# Fitting a helical minibinder to a bacterial tautomerase

This site on a bacterial tautomerase posed a mixed chemical problem: it consisted mostly of loops, with exposed backbone and basic side chains beside aromatic and proline rings. A binder had to cover the rings while satisfying the polar groups. All structures and binding effects here were computed, and none was tested experimentally.

Target sequence: MPIVTLTVLQGRSIDFKNAVFNATHQALVKSGVHQNDTFHRVIELSEDDFRFHPTFPDVKTQRTKEFVLIEILLGTGRSVKVKKEILSNTIRSLSQQGFDSENIMVVFQDIPWENWSPAGGRMPHG

Starting binder: MSVEEYRKKLIEKGEEDLERFLNGEISEPSFFFFIEYYLGLHYVFVKENGASEEEIEKFDEFKLAMVEKVQKLN

The two are predicted to dock like this:
């Protein structure tokens, strides 16, 4: 059920985008998401349309043009512990690939199951 | 009903749905959706009853165990 949205500055390579998608997806799968549950998108914005502060709050390095906002829309029910595990696995995977973790912002968004229709105008199972 | 009693009820439903999947009565995607749905029902019940984050965590283990059983069959 996760919908993963990346927001990045224009000019990021397909390898950059795929690295972030794959790291996020594998962390979700490890948490119990089905491997075929893949609903991923990227929003590419010009510098005029995407503002992010270089150091707020307490960034240890400095955010660069490689800043990535990751929004993960989830069905409600995951504990904070599970969300922390998804976060840490995502960040670890990306750090191992040379990403600066201070360039990565992650937001979890819980959506009640009655607000989902995956296909065909069908509502979640009752 | 207590949080513990409700959680046990949801666990029983999940175990029944695992059997339905193994017997070919429901699809693998449907089984995953049912487990996710029970996770959501548990969360809402715990929050409505003022229970702690630790109570929410107790269903995470059950969900992961159910998913892993099905994944190991593949």

The 74-residue binder laid helix 2 across the target's His34, Gly77, Trp113 and His125, while helix 3 met target residues Ser79 to Val82. Each design was compared with its parent, the best design up to that point.

## I11K, L39K and D60E

Together, I11K, L39K and D60E were predicted to be very damaging. In the parent, Leu39 lay against the target's Gly77 and Arg78, Asp60 hydrogen-bonded to its Ser79, and Ile11 made no lasting contact. The variant could not be placed reliably, so repulsion between Lys39 and that arginine was only a plausible contributor.

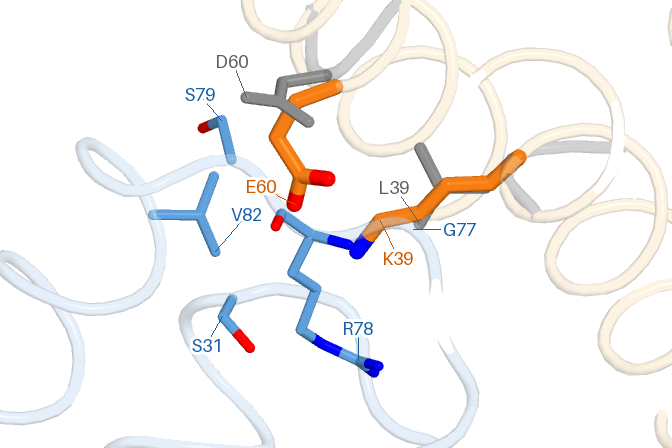
D60E and L39K overlaid on the parent's pose near target Gly77, Arg78, Ser79 and Val82, with old side chains gray, new ones orange and target residues blue. These views use one predicted model apiece and draw its polar contacts as dashes; only those that persist from model to model count as bonds in the text.

## L39Q

With L39Q, computed binding went up sharply, and this design became the parent. Glutamine kept leucine's contacts with target Gly77 and Arg78, while the target's Ser79 gained a contact with binder Glu53 and a backbone hydrogen bond to binder Asp60. A neutral amide probably suited this polar loop better than a hydrocarbon or a positive charge.

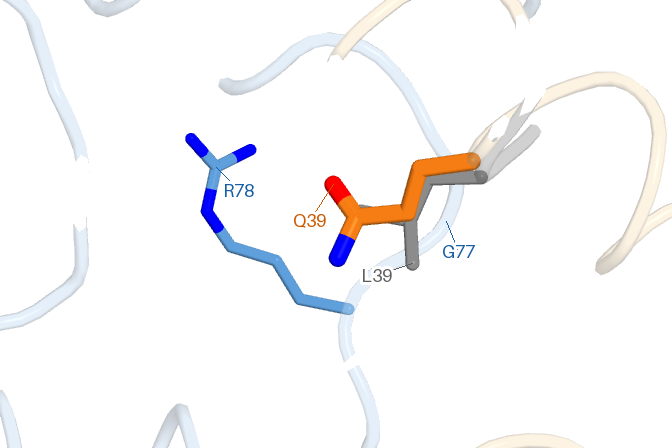
L39Q beside target Gly77 and Arg78.

## P29E, F32Y and E55D

The design with P29E, F32Y and E55D ranked higher, and all three were carried forward. On helix 2, Glu29 reached target His34 and hydrogen-bonded to target Asn36, where proline had made no lasting contact. Tyr32 added the target's Gly32 to the Val33 and His34 already covered by phenylalanine. Position 55 stayed off the interface, making the other two changes likelier contributors, though neither was isolated.

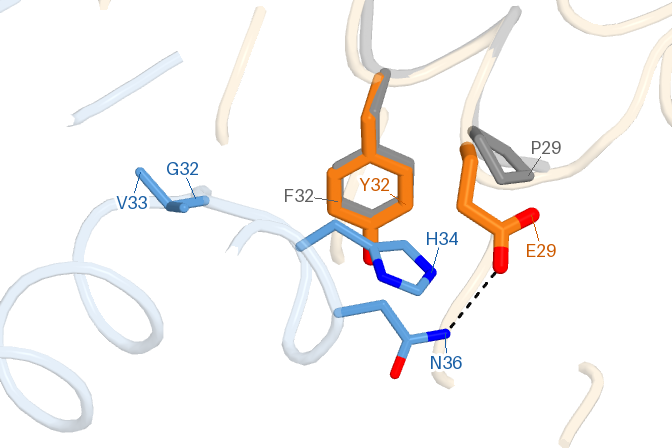
F32Y and P29E with target Gly32, Val33, His34 and Asn36.

## K72A

K72A was predicted to be tolerated, but brought no gain and was not kept. Neither side chain engaged the target from this end of helix 3.

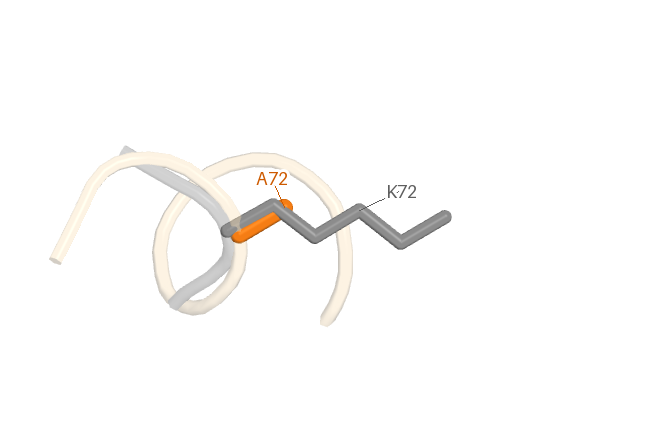
K72A, with no target residue close enough to draw.

## L41K, K63V and V67P

Computed binding went down with L41K, K63V and V67P. Val63 removed a positive charge near target Arg78 but only grazed the target's Ser31 and Gly32. Pro67 lost valine's contact with that glycine, and Lys41 lost a marginal one with target His125. Proline may also have distorted helix 3, outweighing any electrostatic relief.

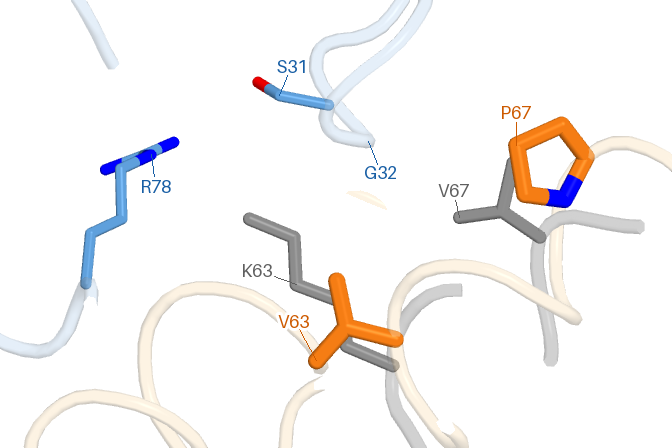
K63V and V67P near target Ser31, Gly32 and Arg78.

## G40R, L41Y and E57M

Combining G40R, L41Y and E57M was predicted to diminish binding greatly. Arg40 lay against target Trp113, Tyr41 brushed it, and Met57 still met target Lys81. The binder's Phe33 and Glu36, however, both lost that tryptophan, suggesting that added bulk on helix 2 displaced existing packing.

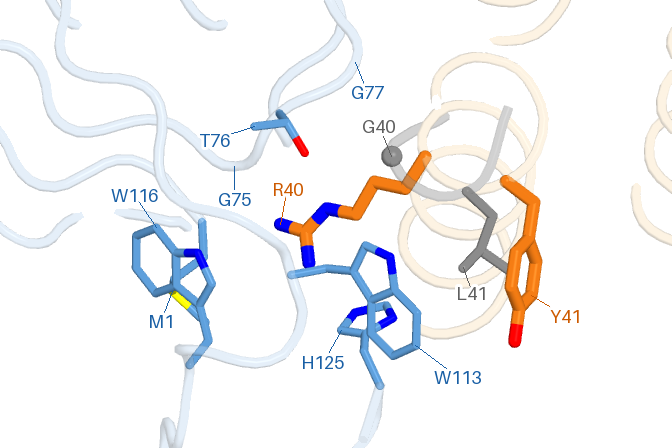
G40R and L41Y among target Thr76, Gly77, Trp113 and His125.

## Y37L, D60N and V67L

The Y37L, D60N and V67L design ranked far lower. Leu37 retained the target's Trp113 and Pro124 but lost tyrosine's packing and hydrogen bond with its His125. Asn60 gave up the hydrogen bonds to target Ser79, while Leu67 preserved contact with target Gly32. Either polar loss could have mattered.

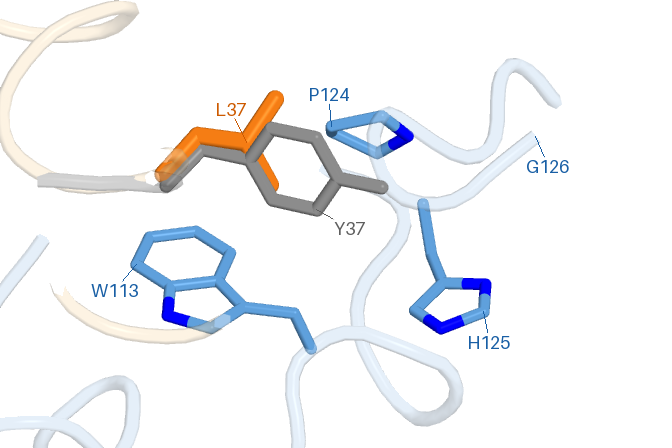
Y37L with target Trp113, Pro124 and His125.

## Q39V, E53F and L64K

Q39V, E53F and L64K sent computed binding steeply down. The shorter Val39 reached target Gly77 but no longer Arg78. On helix 3, Phe53 lost glutamate's hold on target Ser79 and Val80, and Lys64 lost leucine's contact with target Ser31. The cost may therefore have been spread over both helices.

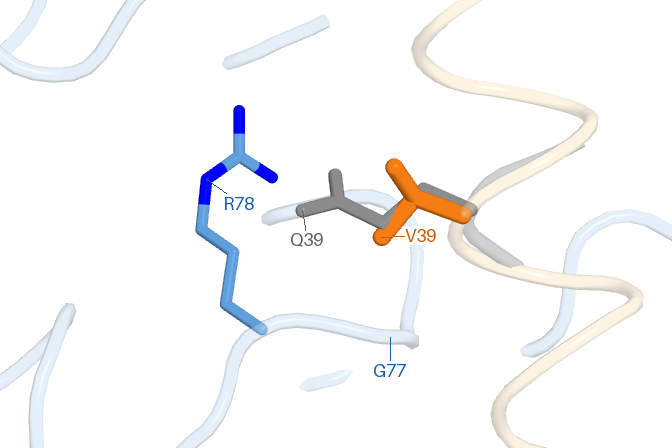
Q39V beside target Gly77 and Arg78.

## Y37K, G40A and D60S

As a set, Y37K, G40A and D60S were predicted to be severely damaging. Lys37 and Ala40 both touched target Trp113, but lysine did not replace the tyrosine ring against target Pro124 and His125. Ser60, perhaps too short, lost aspartate's hydrogen bonds to target Ser79. Positions 37 and 60 had again changed together, leaving their shares unresolved.

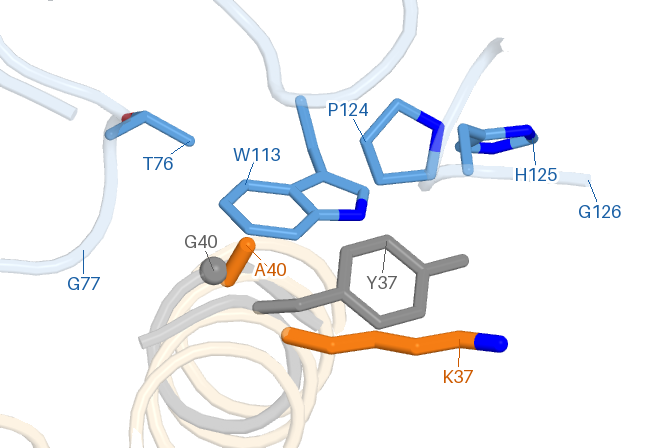
Y37K and G40A near target Gly77, Trp113, Pro124 and His125.

## Y43I and E53D

Pairing Y43I with E53D gave a much lower-ranking design. The parent's Tyr43 had rested on target Gly77, and its Glu53 had hydrogen-bonded to the backbone of target Val80. Both replacements had less reach, but no dependable binding arrangement emerged to show whether that was the cause.

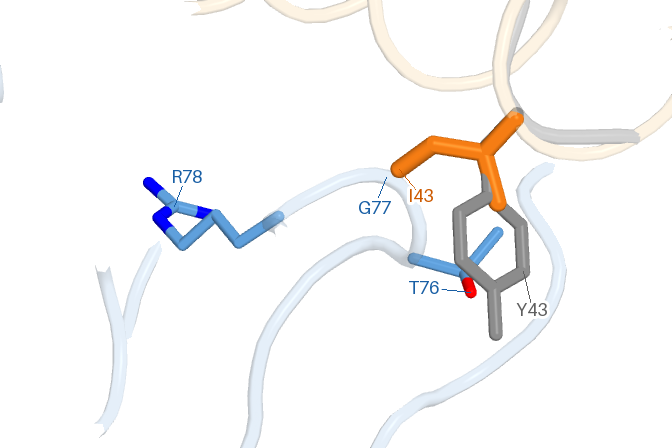
Y43I superimposed on the parent's pose beside target Thr76, Gly77 and Arg78.

## E53Q

E53Q alone was predicted to diminish binding. Glutamine still touched target Val80 but lost the hydrogen bond to its backbone and the contact with target Ser79. Since the side chains were similar in size, charge probably mattered: a carboxylate suits the exposed backbone NH groups at the start of a helix, where Val80 sat.

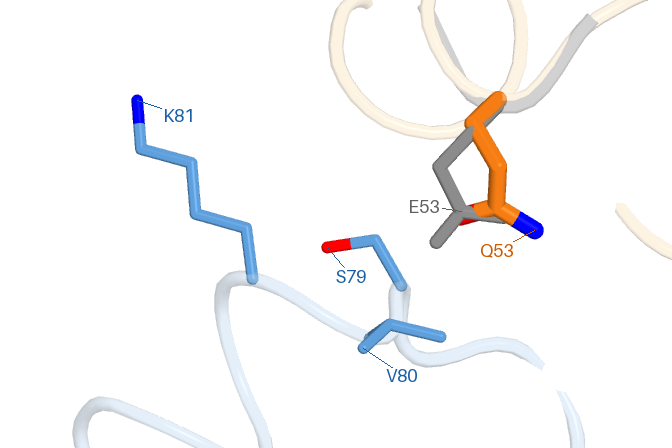
E53Q with target Ser79, Val80 and Lys81.

## E48R and A51G

E48R with A51G was predicted to be advantageous, and this design became the parent. Neither position, in helix 2 and the following loop respectively, made a lasting target contact before or after. The contacts thus did not explain the gain, though glycine might have eased the turn into helix 3.

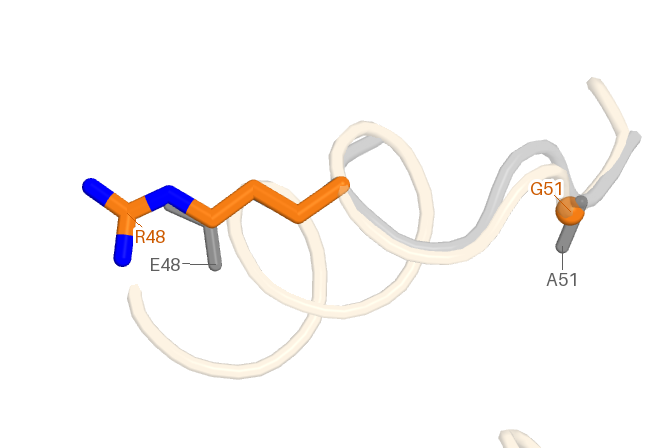
E48R and A51G, with no target residue within drawing range.

## Y43D, E53Q and E57K

Computed binding fell heavily with Y43D, E53Q and E57K. The original side chains had met target Gly77, Ser79, Val80 and Lys81, whereas the variant's placement was uncertain. E53Q had already ranked lower alone, and removing the ring at 43 or putting Lys57 near the target's lysine may have compounded it.

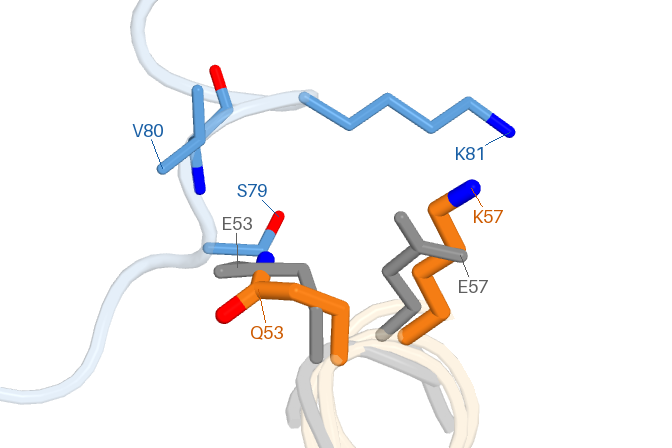
E53Q and E57K overlaid on the parent's pose near target Ser79, Val80 and Lys81.

## L22K, Y38F and A65S

L22K, Y38F and A65S left the ranking about level and were not retained. These positions, one in each helix, had no persistent target contact with either set of side chains.

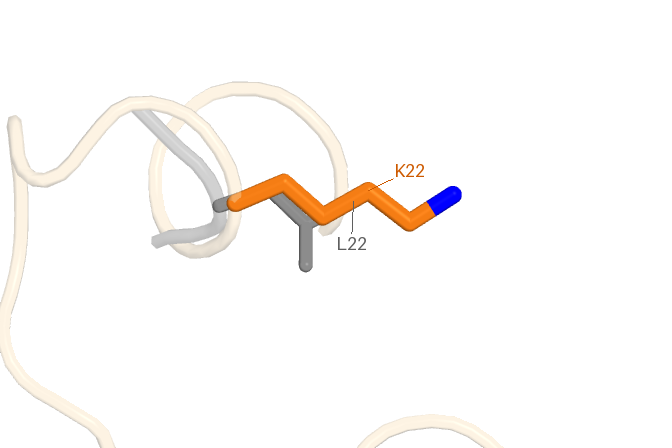
L22K, with no target residue near enough to show.

## E16R

E16R made little difference to computed binding, so the parent stood. This helix 1 position stayed off the interface, probably explaining why a charge reversal was tolerated.

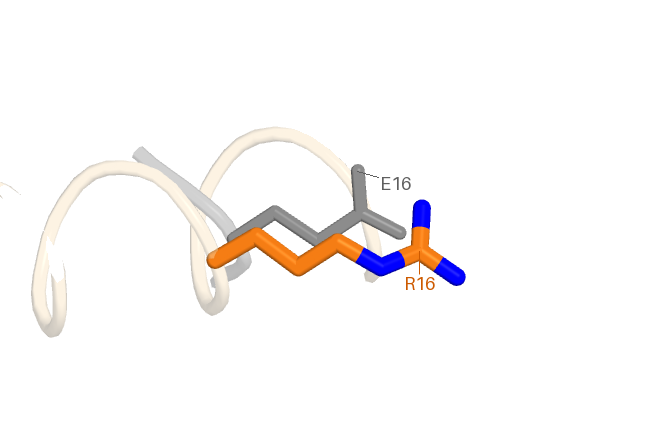
E16R, with the target too distant to draw.

## E29P, F33V and E57A

Introducing E29P, F33V and E57A lowered computed binding substantially. Pro29 gave up target His34 and Asn36, and Ala57 lost target Lys81. Phe33 had spanned the target's Met1, Trp113, Pro118 and Pro124, but valine reached only the last. Binder Tyr37 also lost its hydrogen bond to target His125, suggesting that the whole patch loosened.

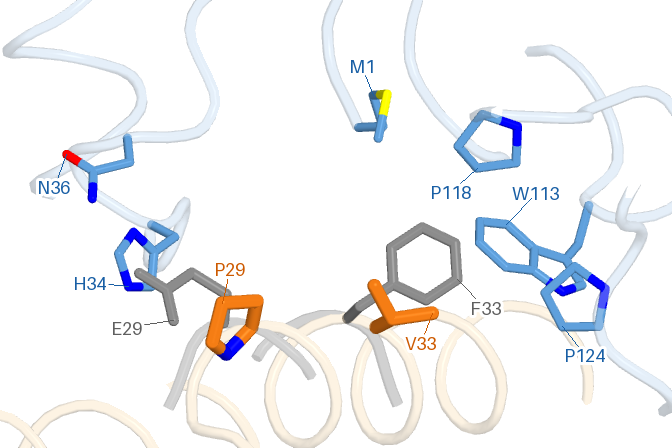
F33V and E29P with target Met1, His34, Asn36, Trp113, Pro118 and Pro124.

## E28K, E57Q and D60N

The combination of E28K, E57Q and D60N ranked far below the parent. Lys28 touched target His34 without glutamate's hydrogen bond, and binder Glu29 lost its bond to target Asn36. Yet Gln57 still met target Lys81, and Asn60 hydrogen-bonded to target Gly77 and Ser79. With so much contact preserved, removing acids opposite a basic surface was a plausible cause.

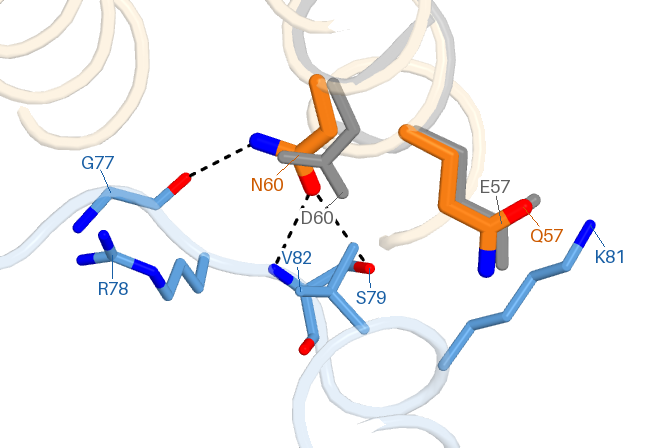
D60N and E57Q near target Gly77, Arg78, Ser79, Lys81 and Val82.

## K8Q and L22K

K8Q and L22K were predicted to be neutral and were not adopted. Both sat on helix 1, without stable target contacts before or after.

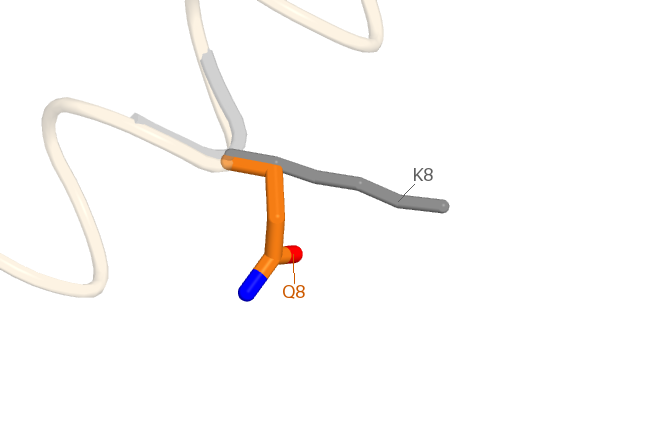
K8Q, with no target residue in drawing range.

## S2T, E29M and E53D

With S2T, E29M and E53D, computed binding held roughly steady, and the parent remained. Position 2 stayed off the interface. Met29 traded a hydrogen bond for packing across target His34, Asn36 and Asp37, while Asp53 lost glutamate's contacts. Retaining the negative charge, unlike in E53Q, may have sufficed, or methionine may have offset a loss.

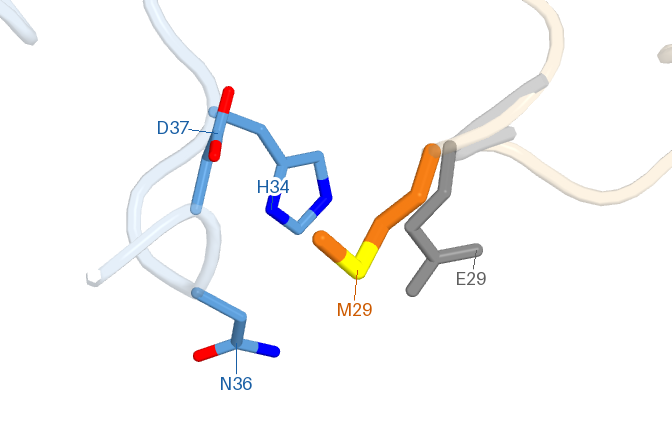
E29M beside target His34, Asn36 and Asp37.

## What this target wants from a binder

The best design carried P29E, F32Y, L39Q, E48R, A51G and E55D. It ranked far above the start, with a confidently predicted interface.

Final binder: MSVEEYRKKLIEKGEEDLERFLNGEISEESFYFFIEYYQGLHYVFVKRNGGSEEDIEKFDEFKLAMVEKVQKLN

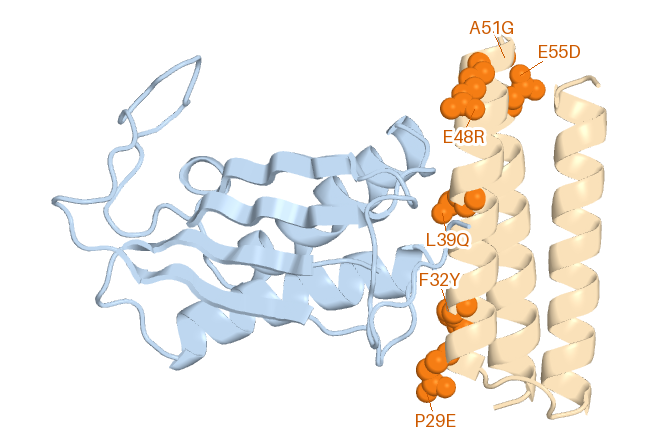
The final complex, with the target pale blue, the binder pale orange and side chains differing from the start as orange spheres.

On binder helix 2, the predictions favored aromatic Phe33 and Tyr37 against the target's Trp113 and Pro124, with the tyrosine also bonding to its His125. Binder Glu28, Glu29 and Tyr32 surrounded target His34, although methionine appeared acceptable at 29. Neutral, polar Gln39 suited target Gly77 and Arg78, with the binder's Tyr43 ring alongside. On helix 3, they favored acids at 53, 57 and 60, facing target Ser79 to Val82. Among these preferences, only those at 39 and 53 rested on single changes.

The predictions disfavored combinations that removed interface rings, put bulk at binder position 40 or proline at 67, or neutralized or reversed the interface acids. They favored broad aromatic packing, bordered by hydrogen-bonding groups and negative charge.